Client: The target is a DUF3349 domain-containing protein from Pseudomonadota: MSDSSAGHRLAAIALLQVFPSRQHVPWLTDRLDPELEKPFIGYQAAMALLQAVRSLPSADCELLKSEIARAHELASRNPHDPPRIAALEYALQELKVKCG

The starting antibody Fv, with its heavy (HC) and light (LC) chains each numbered sequentially, is: VH: EVQLQQSGPELVQPGASVKISCKTSGYFKSIPVVHWVKQSHGKSLEWIGGIVPSNGLASYKQSFKDKATLTVDKSSSTAYMELNSLTSEDSAVYYCATNALAYWGQGTLVTVSA VL: DILLTQSPAILSVSPGERVSFSCRASQSVRSYLHWFQQRINGSPRLLIEYASRLQSGIPSRFSGSGSGTDFTLTINSVESEDIADYYCQQDRSSPYTFGSGTKLEIK

Folding the sequences together gives this model.
């Protein structure tokens, strides 16, 4: 995982969309900060968080709850990015069903 | 700007439960997380947990997981925290806060009588 | 859990003096470190978010600096209204944590 260039970060996100990893969830969450990532990369990170919700075991539920809520708070610093916020709302909905 | 109005002080007996309310201004849908914070007399602030108003999903600091229950009522734009099985260690001021702790309620004093 | 260590516990200064508050994190919080003021009988008030960003409505005599593990809040000319407790707080990692605070007193 790299945060040296936008292309490297996008490639890392794409891998995490296919192979979710508990230890990279906080890094994905950081991508939802509009001060760090433009809308497209932020949206892809939100989709990777959604895949983490679908794929990671229920033992990871507390991590996912806290990090996706943090991601939601970070993304809300720019309320004018509906696709990013909508992806996080969808992830939160699936998380509620999975982890309660 | 979000305004948070908490319910008034509580004097309760050991073993009882208390439910504190935190009514938000008309921005409930735009509030990403409502946080709850404990401050014991003469001590620092301690994060209890947070709840997402849009769907009611809550997360907790591990030490509060069996002590506190966070809920929301979207129709009244109100977040709630229930504290159960109260002891003297639960005597504190409890705050709600939102927008990454930028806006705080006035606090609710809970006193558990000896 | 990320421990935030504030030093000193008490700062006692004269009006007009420059004062600095220290906060050290047990592991990196990057820039996710925030500073709060709490006057007696008041709720916490956000002063500085993300290490150095001054919150709207906070006087320009307040500033913040640092990243990673070492952070500083500075008041460049203390006023009597600044008598309060000051806390640092991190929201990089759950559970979110606060420092133990530094009390500012005016001589």
């Amino acid at each position: 995982m790299s945060d040296s260039s936008a292309g490297h970060r996008l490639a890392a996100i794409a891998l995490l969309q296919v192979f979710p990893s508990r230890q990279h969830v906080p890094w994905l969450t950081d991508r939802l900060d509009p001060e760090l990532e433009k809308p497209f990369i932020g949206y892809q990170a939100a989709m990777a968080l959604l895949q983490a919700v679908r794929s990671l075991p229920s033992a990871d539920c507390e991590l996912l709850k806290s990090e996706i809520a943090r991601a939601h708070e970070l993304a809300s610093r720019n309320p004018h990015d509906p696709p990013r916020i909508a992806a996080l709302e969808y992830a939160l909905q699936e998380l509620k069903v999975k982890c309660g | 700007e979000v305004q948070l109005q908490q319910s008034g002080p509580e004097l309760v007996q050991p073993g009882a439960s208390v439910k504190i309310s935190c009514k938000t201004s008309g921005y409930f849908k735009s509030i990403p997380v409502v946080h709850w914070v404990k401050q014991s007399h003469g001590k620092s602030l301690e994060w209890i947990g947070g709840i997402v108003p849009s769907n009611g999903l809550a997360s907790y600091k591990q030490s509060f997981k069996d002590k506190a229950t966070l809920t929301v009522d979207k129709s009244s734009s109100t977040a709630y925290m229930e504290l159960n099985s109260l002891t003297s260690e639960d005597s504190a001021v409890y705050y709600c806060a939102t927008n990454a702790l930028a806006y705080w309620g006035q606090g609710t004093l809970v006193t558990v009588s000896a | 859990d990320i421990l935030l260590t504030q030093s000193p516990a008490i700062l006692s200064v004269s009006p007009g003096e420059r004062v600095s508050f220290s906060c050290r994190a047990s592991q990196s919080v990057r820039s996710y470190l925030h500073w709060f003021q709490q006057r007696i009988n008041g709720s916490p008030r956000l002063l500085i978010e993300y290490a150095s960003r001054l919150q709207s409505g906070i006087p320009s005599r307040f500033s913040g600096s640092g990243s990673g593990t070492d952070f500083t809040l500075t008041i460049n000319s203390v006023e009597s209204e600044d008598i309060a407790d000051y806390y640092c707080q991190q929201d990089r990692s759950s559970p979110y944590t606060f420092g133990s605070g530094t009390k500012l007193e005016i001589k």

Consultant: All structures and outcomes here are computed predictions, not assay measurements.

Client: What does the first trial, LC Arg92→Met + LC Tyr96→Leu, do?

Consultant: It is predicted to be severely damaging. In the parent sequence, LC Arg92 forms a salt bridge with target Asp30, while LC Tyr96 grazes target Ser66 and Arg70. The variant cannot be placed reliably on the target. Losing the charge pair may be the cause, but either change could contribute.

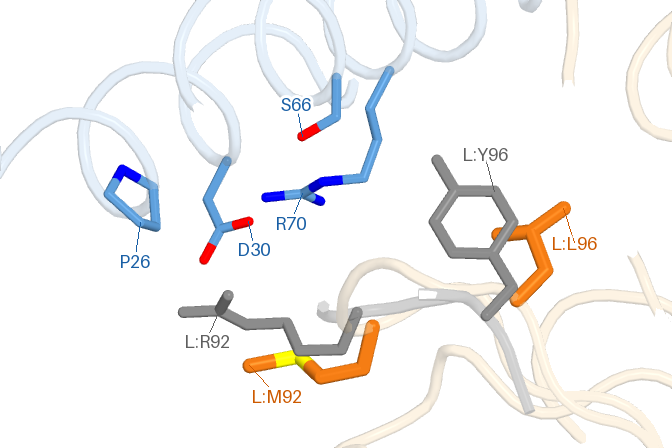
LC Arg92→Met + LC Tyr96→Leu, with old side chains gray, new ones orange, and target Pro26, Asp30, Ser66 and Arg70 blue. Dashes in these pictures mark polar contacts in a single prediction; the description keeps to bonds found in a majority of the models.

Client: And LC Tyr50→Asp?

Consultant: It scores far below the parent sequence. The tyrosine lies against target Arg77, and with aspartate no dependable binding mode emerges. Despite its complementary charge, a short acid probably cannot replace the broad surface that a ring offers arginine.

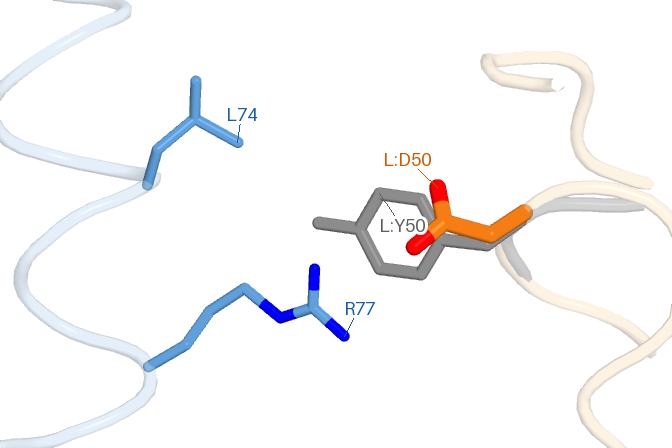
LC Tyr50→Asp, overlaid on the parent pose, with target Leu74 and Arg77.

Client: What about HC Leu101→Ala + LC Asp91→Thr?

Consultant: The pair is expected to enhance affinity, and both changes enter the parent sequence. HC position 101 has no persistent target contact with either side chain, and LC position 91 only brushes target Arg70 before and after. The contacts do not explain the gain.

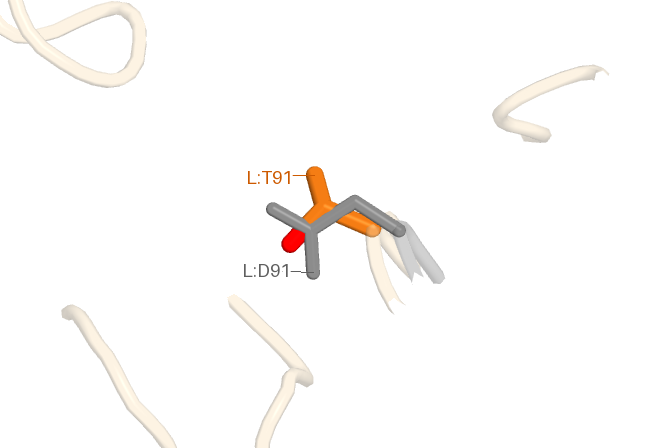
LC Asp91→Thr, with no target residue near enough to draw.

Client: How does LC Ser31→Asn fare?

Consultant: It is predicted to be tolerated, without benefit, so serine stays. Neither small polar side chain engages the target steadily.

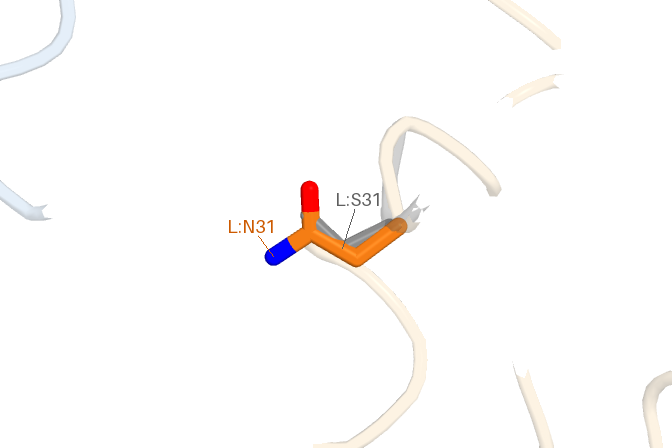
LC Ser31→Asn, with no target residue within drawing range.

Client: What happens with LC Tyr32→Phe + LC Ser94→Arg?

Consultant: The predicted effect is strongly negative. LC Tyr32 hydrogen-bonds to target Asp33 and rests against it and Leu74. Phenylalanine lacks the hydroxyl and settles against target Asp30 instead. LC Arg94 makes fuller contact with target Ser66 than serine does. Elsewhere, LC Tyr50 gains a hydrogen bond to target Arg77, and HC Ser54 loses one to target Glu89. The missing hydroxyl is a plausible cause, though this trial does not isolate it.

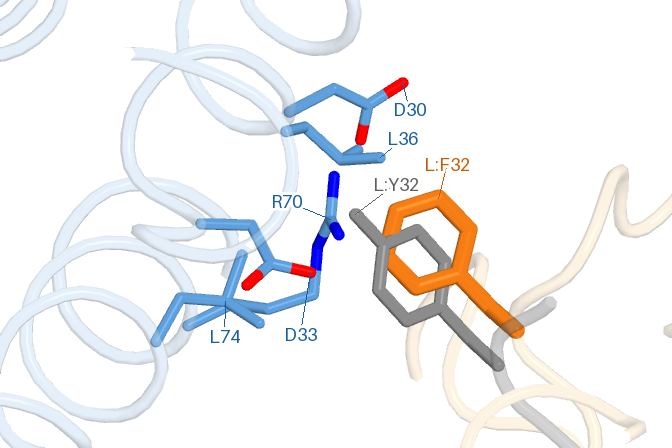
LC Tyr32→Phe among target Asp30, Asp33, Leu36, Arg70 and Leu74.

Client: And HC Ser54→Tyr + LC Arg53→Gln?

Consultant: That scores level with the parent sequence and is not kept. HC position 54 trades a hydrogen bond to target Glu89 for one to Gln93, its ring lying against both and Leu92. LC position 53 swaps a salt bridge with target Glu35, and an uneasy closeness to positive Arg77, for hydrogen bonds to both. HC Val52 and HC Asn55 add contact with target Ala69 and Leu92, respectively. Gains and losses may cancel.

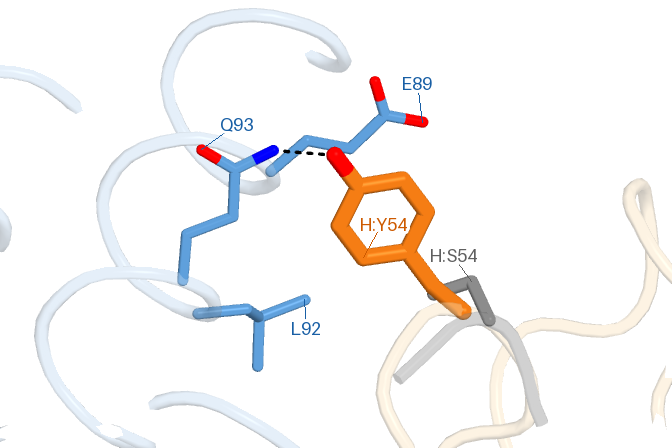
HC Ser54→Tyr beside target Glu89, Leu92 and Gln93.

Client: What does LC Tyr32→Gln do?

Consultant: It is expected to reduce affinity sharply. Glutamine only skims target Asp30 and Arg70, giving up the Asp33 hydrogen bond and Leu74 contact. Other contacts shift: LC Glu49 gains a salt bridge to target Arg77, for example, while backbone hydrogen bonds from HC Pro32 to target His72 and LC Arg92 to target Arg70 disappear. Together with the phenylalanine trial, this suggests the site wants both ring and hydroxyl.

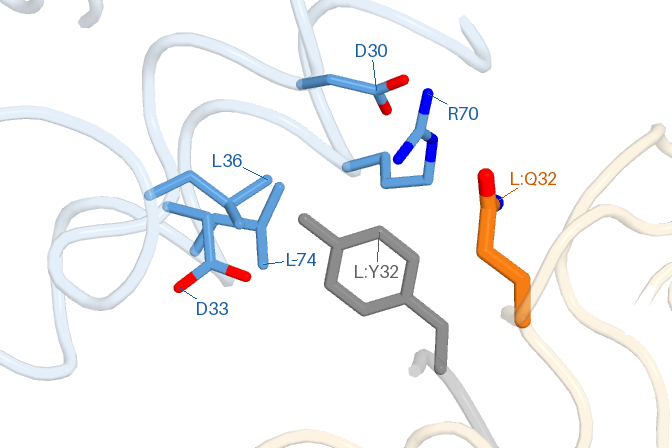
LC Tyr32→Gln with target Asp30, Asp33, Leu36, Arg70 and Leu74.

Client: How about HC Pro32→His + LC Arg53→Glu?

Consultant: This pair is predicted to be damaging. Histidine covers target His72, Glu73 and Ser76 as proline does, with a hydrogen bond to His72 replacing proline's backbone one. LC position 53 switches its salt bridge from target Glu35 to Arg77. These contacts look reasonable and leave the decline unexplained.

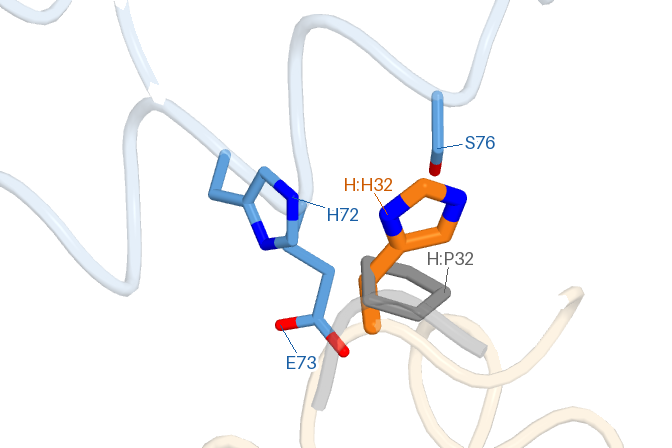
HC Pro32→His against target His72, Glu73 and Ser76.

Client: And LC Arg30→Tyr + LC Arg92→Ile?

Consultant: The variant scores far below the parent sequence. Both arginines pair with target Asp30, and LC Arg92 also has a backbone hydrogen bond to target Arg70. With the neutral replacements, the modelled placement is uncertain. Stripping positive charge from around target Asp30 is probably costly, and both trials that replace LC Arg92 fare badly.

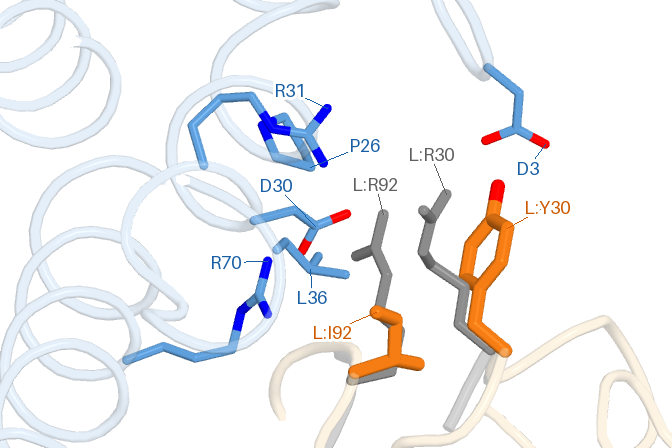
LC Arg30→Tyr + LC Arg92→Ile, overlaid on the parent pose, with target residues including Asp30, Arg31 and Arg70.

Client: What comes of HC Val52→Lys + HC Ser59→Pro?

Consultant: The predicted effect is heavily negative. HC Val52 sits against target Leu92, and HC Ser59 against target Lys65 and Ser66; the variant has no trustworthy docked arrangement. Lysine may force a charge into a nonpolar contact, proline may distort the backbone, or both.

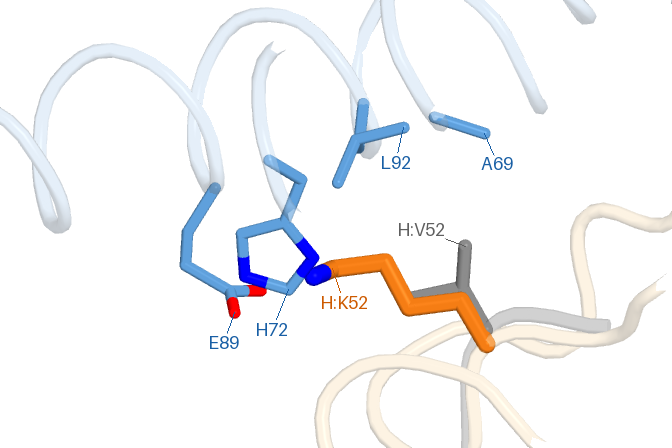
HC Val52→Lys, overlaid on the parent pose, with target Ala69, His72, Glu89 and Leu92.

Client: What about LC Arg53→Asn?

Consultant: It is predicted to be tolerated, and the parent sequence stands. Asparagine gives up the salt bridge to target Glu35 and hardly reaches Arg77, while LC Tyr50 gains contact with target Leu74. Losing an attraction and a repulsion together may leave little net difference.

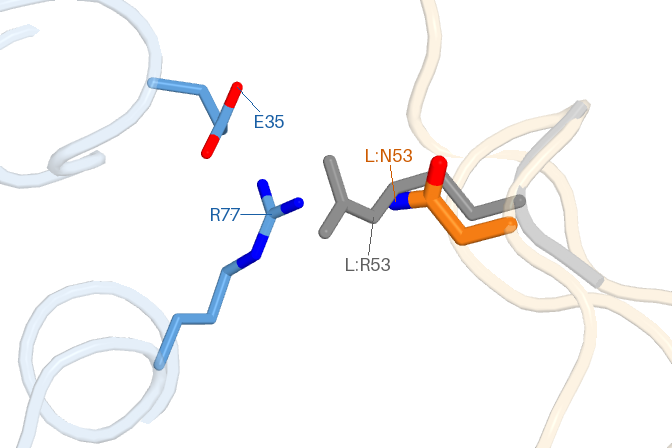
LC Arg53→Asn near target Glu35 and Arg77.

Client: And HC Val34→Met + HC Leu57→Val?

Consultant: This scores above the parent sequence and replaces it. HC position 34 has no lasting target contact either way. At HC position 57, the shorter valine still meets target Lys65 and Lys96 but exchanges Leu95 for Leu92. HC Val52 gains contact with target Ala69, and HC Asn55 with target Leu92 while losing a backbone hydrogen bond to Lys96. The loop may fit more snugly, but neither change can take sole credit.

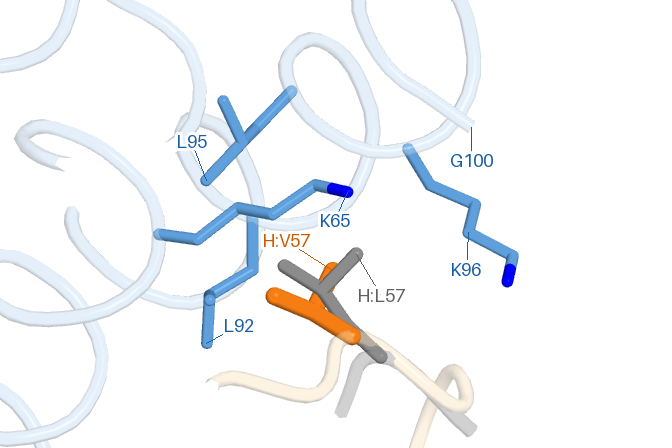
HC Leu57→Val with target Lys65, Leu92, Leu95, Lys96 and Gly100.

Client: How does HC Asn55→Arg + LC Arg53→His compare?

Consultant: The predicted effect is neutral, so neither is retained. HC Arg55 replaces a hydrogen bond to the backbone of target Leu92 with a salt bridge to Glu89, and lies along Leu92 and Gln93. LC His53 drops the salt bridge to target Glu35 and just grazes Arg77. A new charge pair need not bring a net gain.

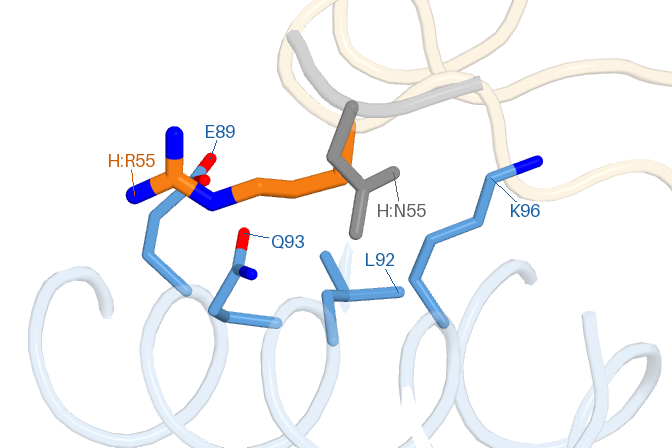
HC Asn55→Arg beside target Glu89, Leu92, Gln93 and Lys96.

Client: What about HC Asn55→Ala?

Consultant: It is predicted to be advantageous and joins the parent sequence. Alanine keeps the contact with target Leu92 but loses the hydrogen bond to its backbone. That bond may not repay the cost of pulling an amide out of water, whereas a methyl group suits a leucine neighbour.

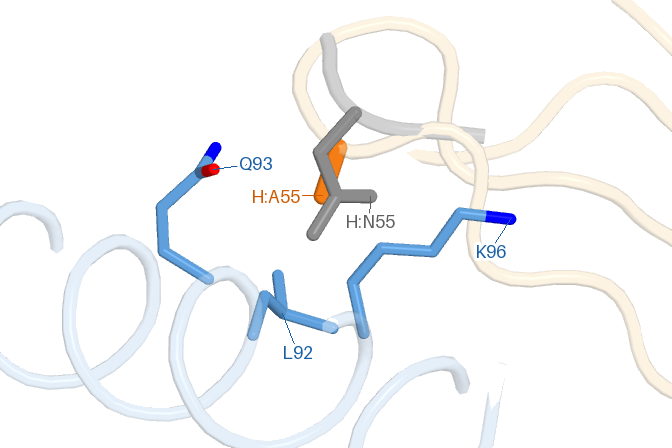
HC Asn55→Ala with target Leu92, Gln93 and Lys96.

Client: And HC Ala58→Thr?

Consultant: Affinity is expected to stay about the same, and alanine remains. Both side chains make only glancing contact with target Lys65. HC Val57 picks up target Leu95 while HC Ser59 lets go of target Lys65, apparently an even trade.

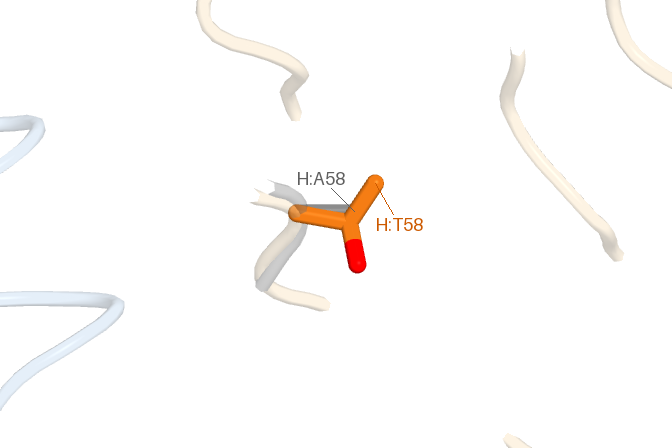
HC Ala58→Thr, with no target residue close enough to show.

Client: What does LC Arg30→His do?

Consultant: It scores on a par with the parent sequence and is not adopted. The salt bridge to target Asp30 dwindles to a faint contact, but arginine's positive charge also leaves the vicinity of target Arg31. LC Arg30 seems replaceable, at least while LC Arg92 remains.

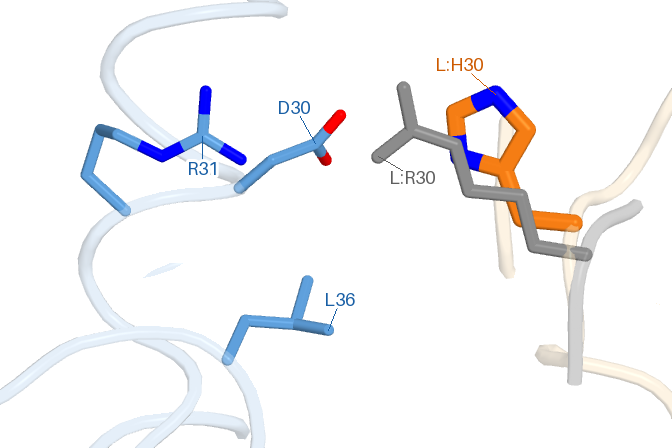
LC Arg30→His near target Asp30, Arg31 and Leu36.

Client: Which design is best overall?

Consultant: The one carrying HC Val34→Met + HC Asn55→Ala + HC Leu57→Val + HC Leu101→Ala + LC Asp91→Thr. It scores far above the start, with a confidently predicted interface.

Its sequence is: VH: EVQLQQSGPELVQPGASVKISCKTSGYFKSIPVMHWVKQSHGKSLEWIGGIVPSAGVASYKQSFKDKATLTVDKSSSTAYMELNSLTSEDSAVYYCATNAAAYWGQGTLVTVSA VL: DILLTQSPAILSVSPGERVSFSCRASQSVRSYLHWFQQRINGSPRLLIEYASRLQSGIPSRFSGSGSGTDFTLTINSVESEDIADYYCQQTRSSPYTFGSGTKLEIK

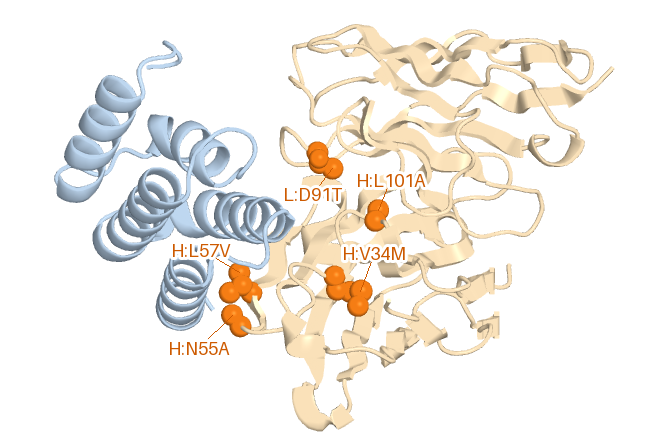
The final complex, with the target pale blue, the binder pale orange and side chains that differ from the start as orange spheres.

Client: So what does this target want from a binder?

Consultant: The predictions favor tyrosine at LC position 32, reaching target Asp33 and Leu74, and a ring at LC position 50 against target Arg77. Single changes support both. They also favor a positive partner for target Asp30, probably LC Arg92, though that evidence comes from paired changes.

On the heavy chain, they favor compact nonpolar side chains around target Leu92: HC Val52, Ala55 and Val57. HC Pro32, Val33, His35 and Ala100 hold the target helix around Glu73, and HC Lys65 pairs with target Glu62, although none of these is tested alone.

LC positions 30, 31 and 53 and HC positions 54 and 58 appear more permissive. The predictions argue against replacing the two key tyrosines, removing both arginines near target Asp30, combining lysine at HC position 52 with proline at 59, or assuming that an extra polar contact raises predicted affinity.